# A helical minibinder against a carboxypeptidase regulatory-like domain protein

The starting design was a 75-residue minibinder that laid its third and fourth helices, and the loop between them, against the strands and loops of a carboxypeptidase regulatory-like domain protein from Pseudomonadota.

Target sequence: MRGVFAGLAGLAAAMAVSAAELRVAVRDARGQPLPGAVVMLESPQASAAVRPMTGVEMVQRDKAFVPEVLVVTRGTAVAFPNHDTVRHHVYSLSPVKPFEIKLYAGTPANPVVFDRAGVALLGCNIHDHMVAWVVVADTPHHARADARGEARLHGVPPGGYALVVWHRDLPVGAAGVRRAVTLREGAPAVVEAVLTEVAR

Starting binder: MSLEEKLEELEEIVREGGEDRKEKVEELVEKAETKEEALKLLELFVDVVRATGGHDARDYLAVVKVAFKRIEELE

Predicted complex (target, then binder):
């Protein structure tokens, strides 16, 4: 009877081998925090571990996209329900995912699959103020900066990564920050990312 | 103004920047005389903005809306 319980304990211990943590402070050129910045850790290993998300929506309500910034993983299908009483014309001209959903009410039958990493800028042909972004992550390791401009990533396998930082206030086509970081087990790594192209 | 001249002017406006860049691009797009011209101007605008990184998202989308409107006017 003793051997049965020893085997189960051994399995539980093996599942918690190695993890790193990263904290990123995201700032503009004036040192102001950038809430809602998207922080991603990219690597060949992270890319291979990416899984499409399920049940993802970007809704239209009160002549706005909700959420305004949607982060998804590569391969995710996104539905675009129109909860307004007016029709909308939703489009993207971004190379990552060009598409168009002409003047519709309700929920289109087909979701839009975002199968290529990058940023899609979405607009509405009717309403000038309607803007949204779909950020397609090629990594399971991503987070949003909070109200103080701070993002935390945890449970990250130690190793080399490209740190990628993007914010909705970047000019169209601007790359944001991309730089190499190495993460190790133990104390959290701390990094500051300055998005010099953000104009406020 | 020929299509070729319009395309050259569009690229120059976008690359040079300036406070009135949006309005200058919109005016140029509104001068398109055919649907094909409007489409080519829109395509170039999208490509040059992406290459230069120089437009605010709302200004970019405003130009795109003017282009769609012009395309619709021209059939």
């Amino acid at each position: 009877m003793r051997g049965v319980f020893a085997g189960l304990a051994g399995l539980a211990a093996a599942m918690a081998v190695s993890a790193a943590e990263l904290r990123v402070a995201v700032r503009d050129a004036r040192g102001q925090p950038l809430p809602g910045a998207v922080v991603m850790l990219e690597s060949p290993q992270a890319s291979a571990a990416v899984r499409p998300m399920t049940g993802v929506e970007m809704v239209q309500r009160d002549k706005a996209f909700v959420p305004e910034v949607l982060v998804v993983t590569r391969g995710t299908a996104v539905a675009f329900p129109n909860h307004d009483t007016v029709r909308h014309h939703v489009y993207s001209l971004s190379p990552v995912k060009p598409f168009e959903i002409k003047l519709y009410a309700g929920t289109p039958a087909n979701p839009v699959v975002f199968d290529r990493a990058g940023v899609a800028l979405l607009g509405c042909n009717i309403h000038d103020h309607m803007v949204a972004w779909v950020v397609v992550a090629d990594t399971p390791h991503h987070a949003r900066a909070d109200a103080r401009g701070e993002a935390r990533l945890h449970g990250v396998p130690p190793g080399g990564y490209a740190l990628v930082v993007w914010h909705r206030d970047l000019p169209v086509g601007a790359a944001g920050v991309r730089r190499a970081v190495t993460l190790r087990e133990g104390a959290p790594a701390v990094v500051e990312a300055v998005l010099t192209e953000v104009a406020r | 103004m020929s299509l070729e001249e319009k395309l050259e002017e569009l690229e120059e406006i976008v690359r040079e920047g300036g406070e009135d860049r949006k309005e200058k691009v919109e005016e140029l797009v509104e001068k398109a005389e055919t649907k094909e011209e409007a489409l080519k101007l829109l395509e170039l605008f999208v490509d040059v903005v992406r290459a230069t990184g120089g437009h605010d998202a709302r200004d970019y989308l405003a130009v795109v809306k003017v282009a769609f409107k012009r395309i619709e006017e021209l059939e």

All structures and outcomes described here were predicted by a model, and none came from an experiment.

From binder helix 3, Val46, Val49 and Arg50 rested on the target's Leu93, Val172 and Pro95, respectively. In the connecting loop, His55 formed a backbone hydrogen bond with target Val172. Helix 4 set Ala57, Tyr60, Leu61, Val64 and Phe68 along a largely nonpolar surface that included target Tyr91, Leu121 and Trp133, while its Lys65 paired with target Asp128.

Each round tested one swap in the binder against the parent sequence, meaning the best design up to that point. A swap was carried forward only if it ranked higher.

## The flank around target Tyr91 and Leu93

Round 1 made the swap Phe68Leu in helix 4, where the phenyl ring had lain against target Tyr91 and Asn125. Probably, this left the binder holding the target just as tightly, according to the model, and Phe68 stayed. Leucine reached the same residues, which suggested that the contact did not require an aromatic ring.

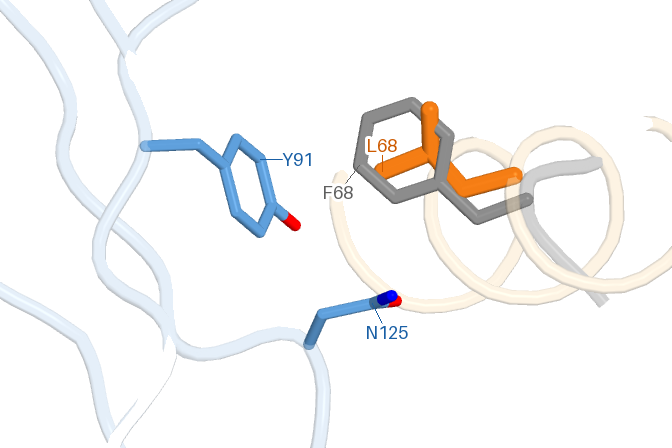
Phe68Leu beside target Tyr91 and Asn125, with the old side chain in gray, the new one in orange and target residues in blue. Dashes in these pictures mark polar contacts in a single prediction; some don't hold up in repeat predictions, and the text doesn't count them.

Round 2, Leu42Ala, shortened a helix 3 side chain that only grazed target Leu93. Once the swap was made, the binder was predicted to grip more loosely than the parent sequence. Alanine still grazed Leu93, but contacts shifted along helix 4. Binder Leu61 traded target Tyr91 for Leu122, Phe68 lost target Asn125, and Lys65 moved its packing from target Asp128 to Tyr91 while bonding to the Asn125 backbone. Leu42 may therefore have helped to seat the neighboring helix.

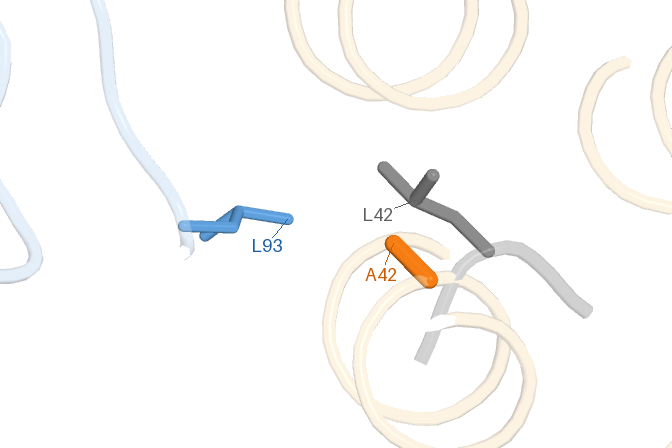
Leu42Ala next to target Leu93.

Round 3, Phe68Ser, put a small polar group in place of the ring that met target Tyr91 and Asn125. It was likely a setback for predicted binding. The model could not place this variant on the target with confidence. Since leucine had been tolerated, serine was plausibly too short to cover the site.

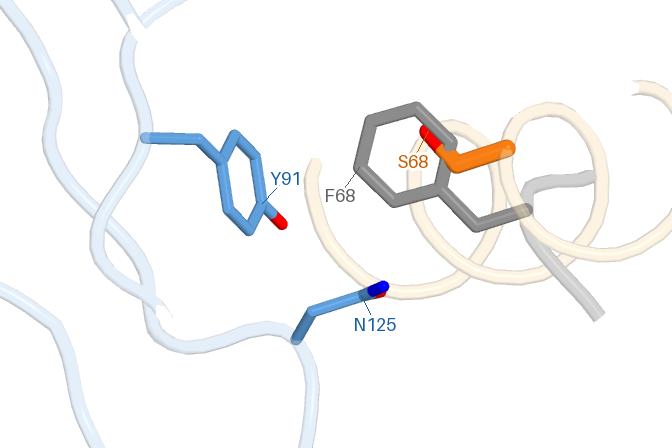
Phe68Ser with target Tyr91 and Asn125.

## The connecting loop and the helices before it

Round 4 introduced Gly53Ile in the binder's loop, where glycine had skimmed the target stretch from Pro171 to Ala174. The binder carrying this swap underperformed the parent sequence in modelled binding. Isoleucine made only a glancing contact, with target Glu197. Glycine permits backbone angles that a branched residue resists, so the swap may have strained the turn.

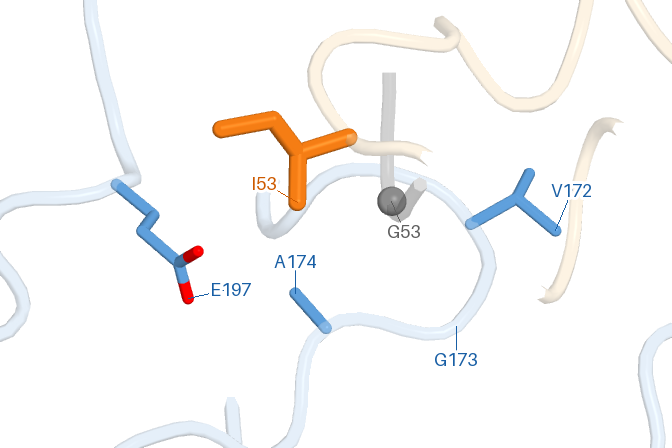
Gly53Ile with target Val172, Gly173, Ala174 and Glu197.

In round 5, Val46Glu replaced the helix 3 valine that sat on target Leu93. Probably, the swap left the binder attached far less tightly, as its computed ranking fell steeply. No reliable arrangement of the complex emerged. A likely cause was the cost of stripping water from a carboxylate and pressing it against a leucine, which offers neither a countercharge nor a side-chain hydrogen bond.

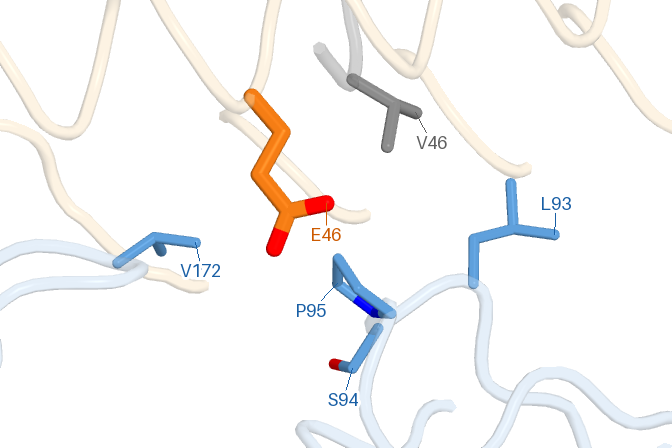
Val46Glu among target Leu93, Ser94, Pro95 and Val172.

Round 6, Glu30Lys, reversed a charge on helix 2, at a position with no persistent target contact. With the swap made, the binder was expected to grip about as tightly as the parent sequence. Lysine found no lasting partner on the target either, presumably because the position lay outside the interface.

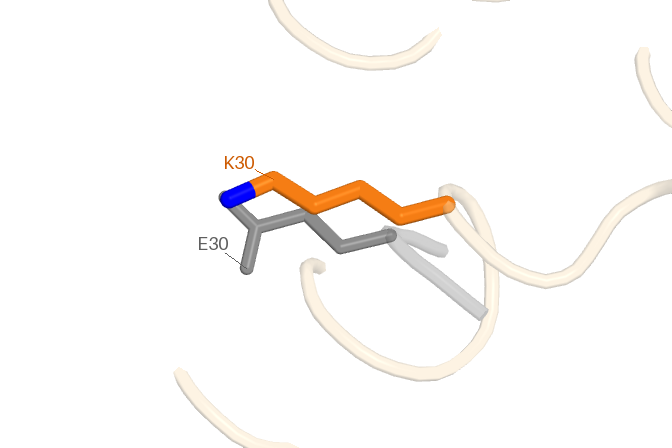
Glu30Lys, with no target residue near enough to be drawn.

## Around target Leu121, Trp133 and Val172

Round 7 tested Tyr60Leu in helix 4, where tyrosine had spanned target Leu121 on a strand and Val172 on a loop. The prediction marked it as a likely step backward. Leucine kept the contact with Val172 but lost Leu121, suggesting that the longer, broader ring served to bridge these parts of the target.

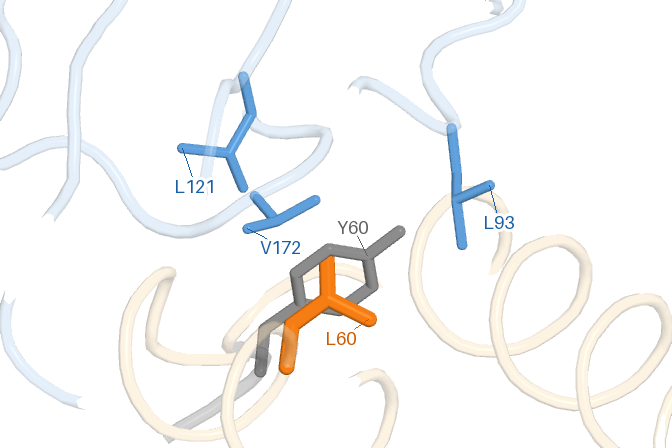
Tyr60Leu with target Leu93, Leu121 and Val172.

Round 8, Asp56Ser, altered a binder loop residue that just brushed target Val172. This variant outperformed the parent sequence in predicted binding, and Ser56 was carried forward. Serine brushed Val172 just as lightly, so the contacts did not explain the gain. Removing a negative charge beside a nonpolar patch may have helped, as may a change in the loop's preferred shape.

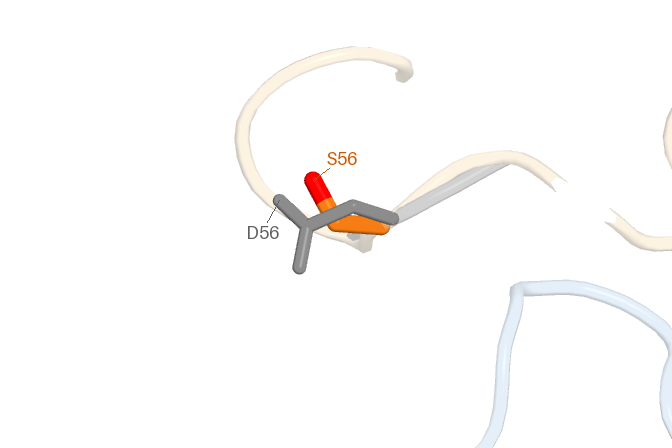
Asp56Ser, with no target residue within drawing distance.

In round 9, Ala57Met lengthened the helix 4 side chain whose methyl group nestled against target Leu121 and Trp133. In the model, this probably left the binder holding on far less tightly. The variant had no dependable docked position. The simplest reading was that alanine already filled the available room, and that methionine kept the helix from settling onto the strands.

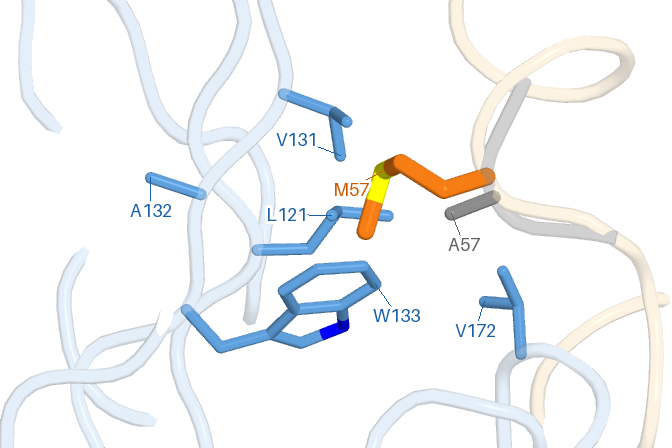
Ala57Met, laid onto the earlier design's pose, with target Leu121, Val131, Ala132, Trp133 and Val172.

Round 10, Val49Leu, enlarged the helix 3 residue that leaned on target Val172. Once leucine was in place, the computed grip was looser than that of the parent sequence. The binder shifted, leaving Leu49 only faintly in touch with target Pro171 and Val172. Binder Leu39, Val46 and Arg50 picked up target Leu93, Val172 and Gly173, respectively. However, Arg50 left target Pro95, Lys65 no longer packed against target Asp128, and His55 lost its backbone bond to target Val172. One extra carbon apparently sufficed to disturb a close fit.

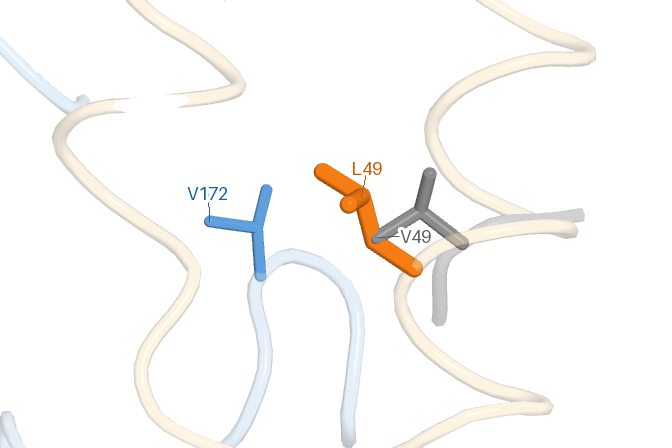
Val49Leu beside target Val172, with the old binder laid onto the new pose.

## The polar rim near target Asn125 and Asp128

Round 11 tried Phe68Arg, replacing a ring that in the current parent sequence touched target Tyr91, Leu93 and Asn125. For predicted binding it was likely a wash, and Phe68 was retained. Arginine lay along Tyr91 and Asn125, hydrogen-bonded to target His89 and Asn125, and formed a salt bridge with target Glu100. These bonds may only have repaid the cost of desolvating and ordering a flexible, charged chain. Together with leucine and serine, it suggested that enough bulk to cover Tyr91 and Asn125 was what mattered here.

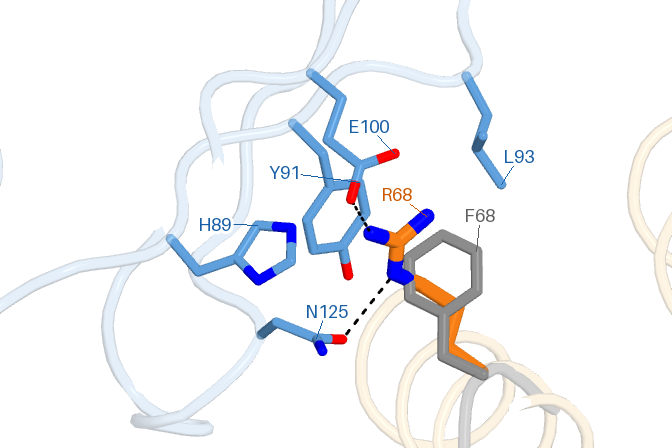
Phe68Arg with target His89, Tyr91, Leu93, Glu100 and Asn125.

Round 12, Lys65Ser, removed a helix 4 lysine that lay against target Asn125 and Asp128, bonded to the Ile126 backbone and made a salt bridge with Asp128. Probably, the swap left modelled binding about as tight as before, so Lys65 remained. Serine gave up those contacts and hydrogen-bonded to the backbone of target Asn125. Either that bond compensated, or the salt bridge had been worth little, as is common where water competes for the charges.

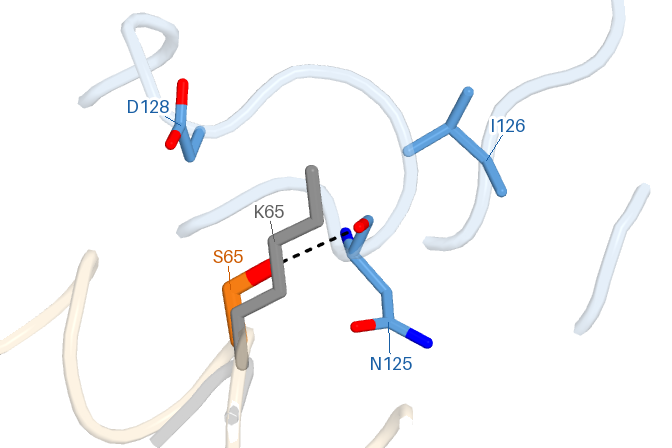
Lys65Ser with target Asn125, Ile126 and Asp128.

## The backbone pairing with target Val172

Round 13 made His55Phe at the binder loop residue whose main chain bonded to that of target Val172. With this swap in place, the binder was predicted to grip more tightly than the parent sequence, and Phe55 was kept alongside Ser56. The backbone bond persisted and no new contact appeared, leaving the gain unexplained by the interface. The less polar ring might have favored the loop's bound shape.

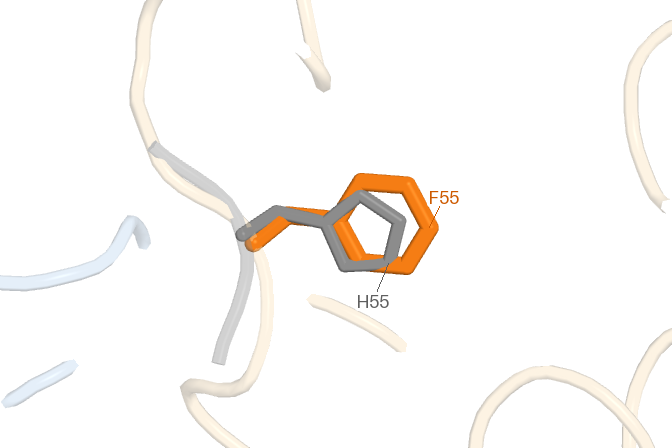
His55Phe, with no target residue close enough to appear.

## The nonpolar face over target Leu93 and the strands

Round 14, Leu42Ile, changed the branching of a helix 3 residue that by now rested against target Leu93. It was likely a setback, judging by the computed ranking. Isoleucine scarcely reached Leu93, and binder Phe68 lost its own contact with that residue. As with alanine, the effect spread to helix 4, implying that leucine's particular shape supported the surrounding packing.

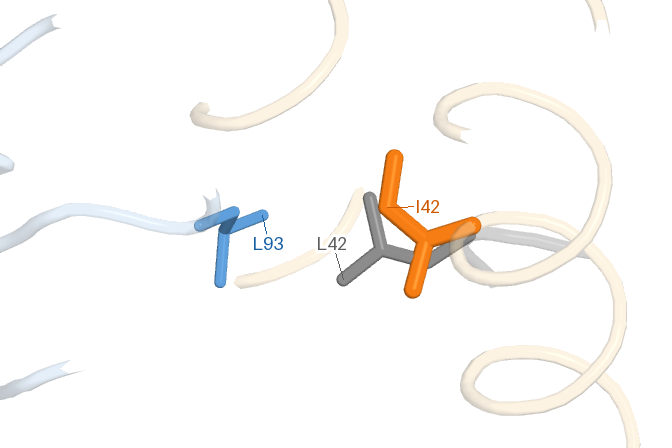
Leu42Ile next to target Leu93.

In round 15, Val64Met replaced the helix 4 valine seated on target Tyr91 and Leu93. The binder bearing methionine fell short of the parent sequence in predicted binding. It touched the same residues, so the contacts offered no clear cause. A long, flexible chain may have fitted less economically in a space that valine already filled.

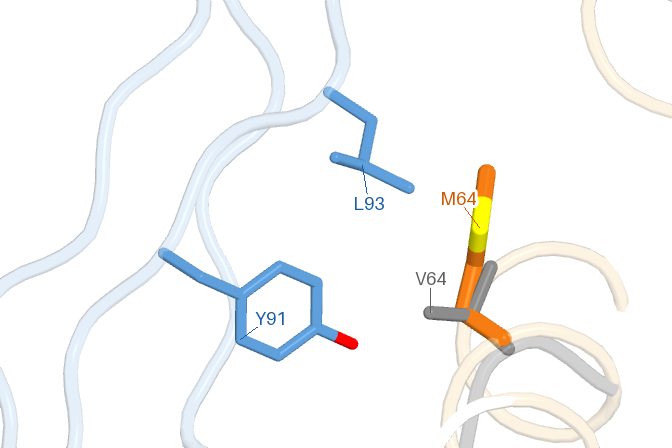
Val64Met against target Tyr91 and Leu93.

Round 16, Val46Met, made the same exchange in helix 3, at the valine lying on target Leu93. This probably left the binder holding just as tightly in the model, and Val46 stayed. Methionine maintained the Leu93 contact, although binder Leu42 lost its packing there and Leu61 drew away from target Gly123. Set beside the glutamate result, this suggested that nonpolar character mattered more than exact size at position 46.

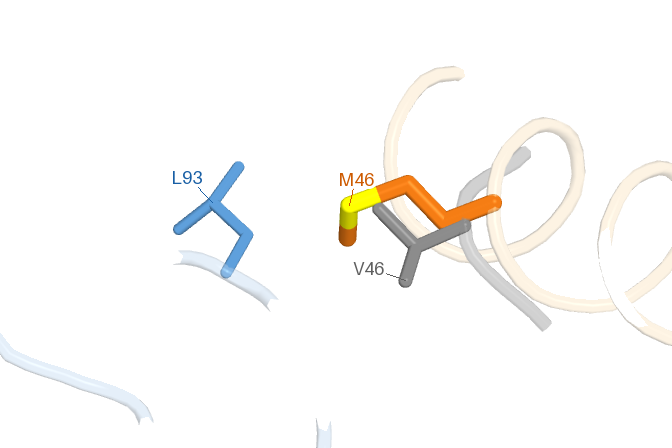
Val46Met against target Leu93.

Round 17, Leu61Trp, enlarged the helix 4 residue that sat among target Tyr91, Leu121, Gly123 and Val131. Once it was made, the expected grip was looser than that of the parent sequence. Tryptophan kept all of these partners except Leu121. Binder Val64 also lost target Tyr91, while Lys65 gained a hydrogen bond to the backbone of target His127. The rigid indole was probably too bulky to let the helix lie snugly on the strands.

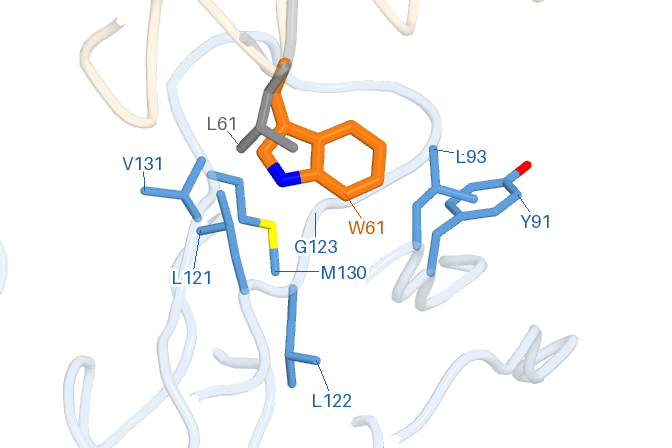
Leu61Trp among target residues including Tyr91, Leu121, Gly123 and Val131.

## The target loops bearing Pro95 and Gly173

Round 18 tested Arg50Tyr in helix 3, where arginine had leaned only on target Pro95. The binder carrying tyrosine outperformed the parent sequence in modelled binding, and the swap was kept. Tyr50 hydrogen-bonded to target Ser94 and packed against Ser94, Pro95, Val172 and Gly173. A flat ring tipped with a hydroxyl seemed well suited to spanning these loops, offering both a packing surface and a polar partner.

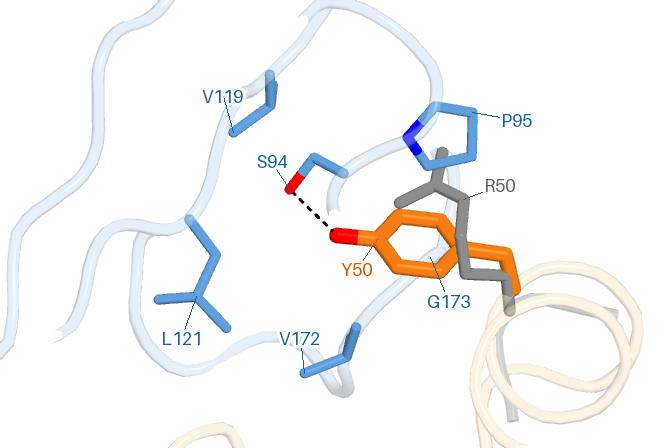
Arg50Tyr with target residues including Ser94, Pro95, Val172 and Gly173.

## The interface as a whole

The best design of the series combined Arg50Tyr, His55Phe and Asp56Ser. It ranked far above the starting design in predicted binding, and its interface was modelled with confidence.

Final binder: MSLEEKLEELEEIVREGGEDRKEKVEELVEKAETKEEALKLLELFVDVVYATGGFSARDYLAVVKVAFKRIEELE

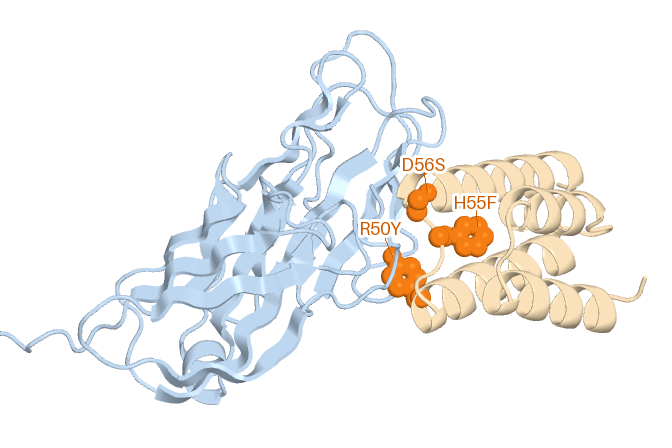
The final complex, with the target in pale blue, the binder in pale orange and the side chains changed by Arg50Tyr, His55Phe and Asp56Ser as orange spheres.

The predictions favored a closely fitted nonpolar face over target Tyr91, Leu93, Leu121 and Val172. On binder helix 4, that meant a small Ala57, an aromatic Tyr60 reaching from strand to loop, and the moderate aliphatic bulk of Leu61 and Val64. On helix 3, it meant leucine at 42, compact valine at 49, a nonpolar residue such as valine or methionine at 46, and tyrosine at 50 to span the target's loops.

In the binder's loop, the model preferred Gly53, Phe55 and Ser56, with the backbone bond to target Val172 intact. The rim was more permissive: binder position 68 accepted phenylalanine, leucine or arginine, and position 65 accepted lysine or serine, with no evident reward for salt bridges.

The changes most strongly disfavored were a negative charge at binder position 46 and added bulk at 57. The predictions also argued against enlarging positions 49, 53, 61 or 64, reshaping Leu42, giving up the ring at 60, or cutting position 68 down to a small polar side chain.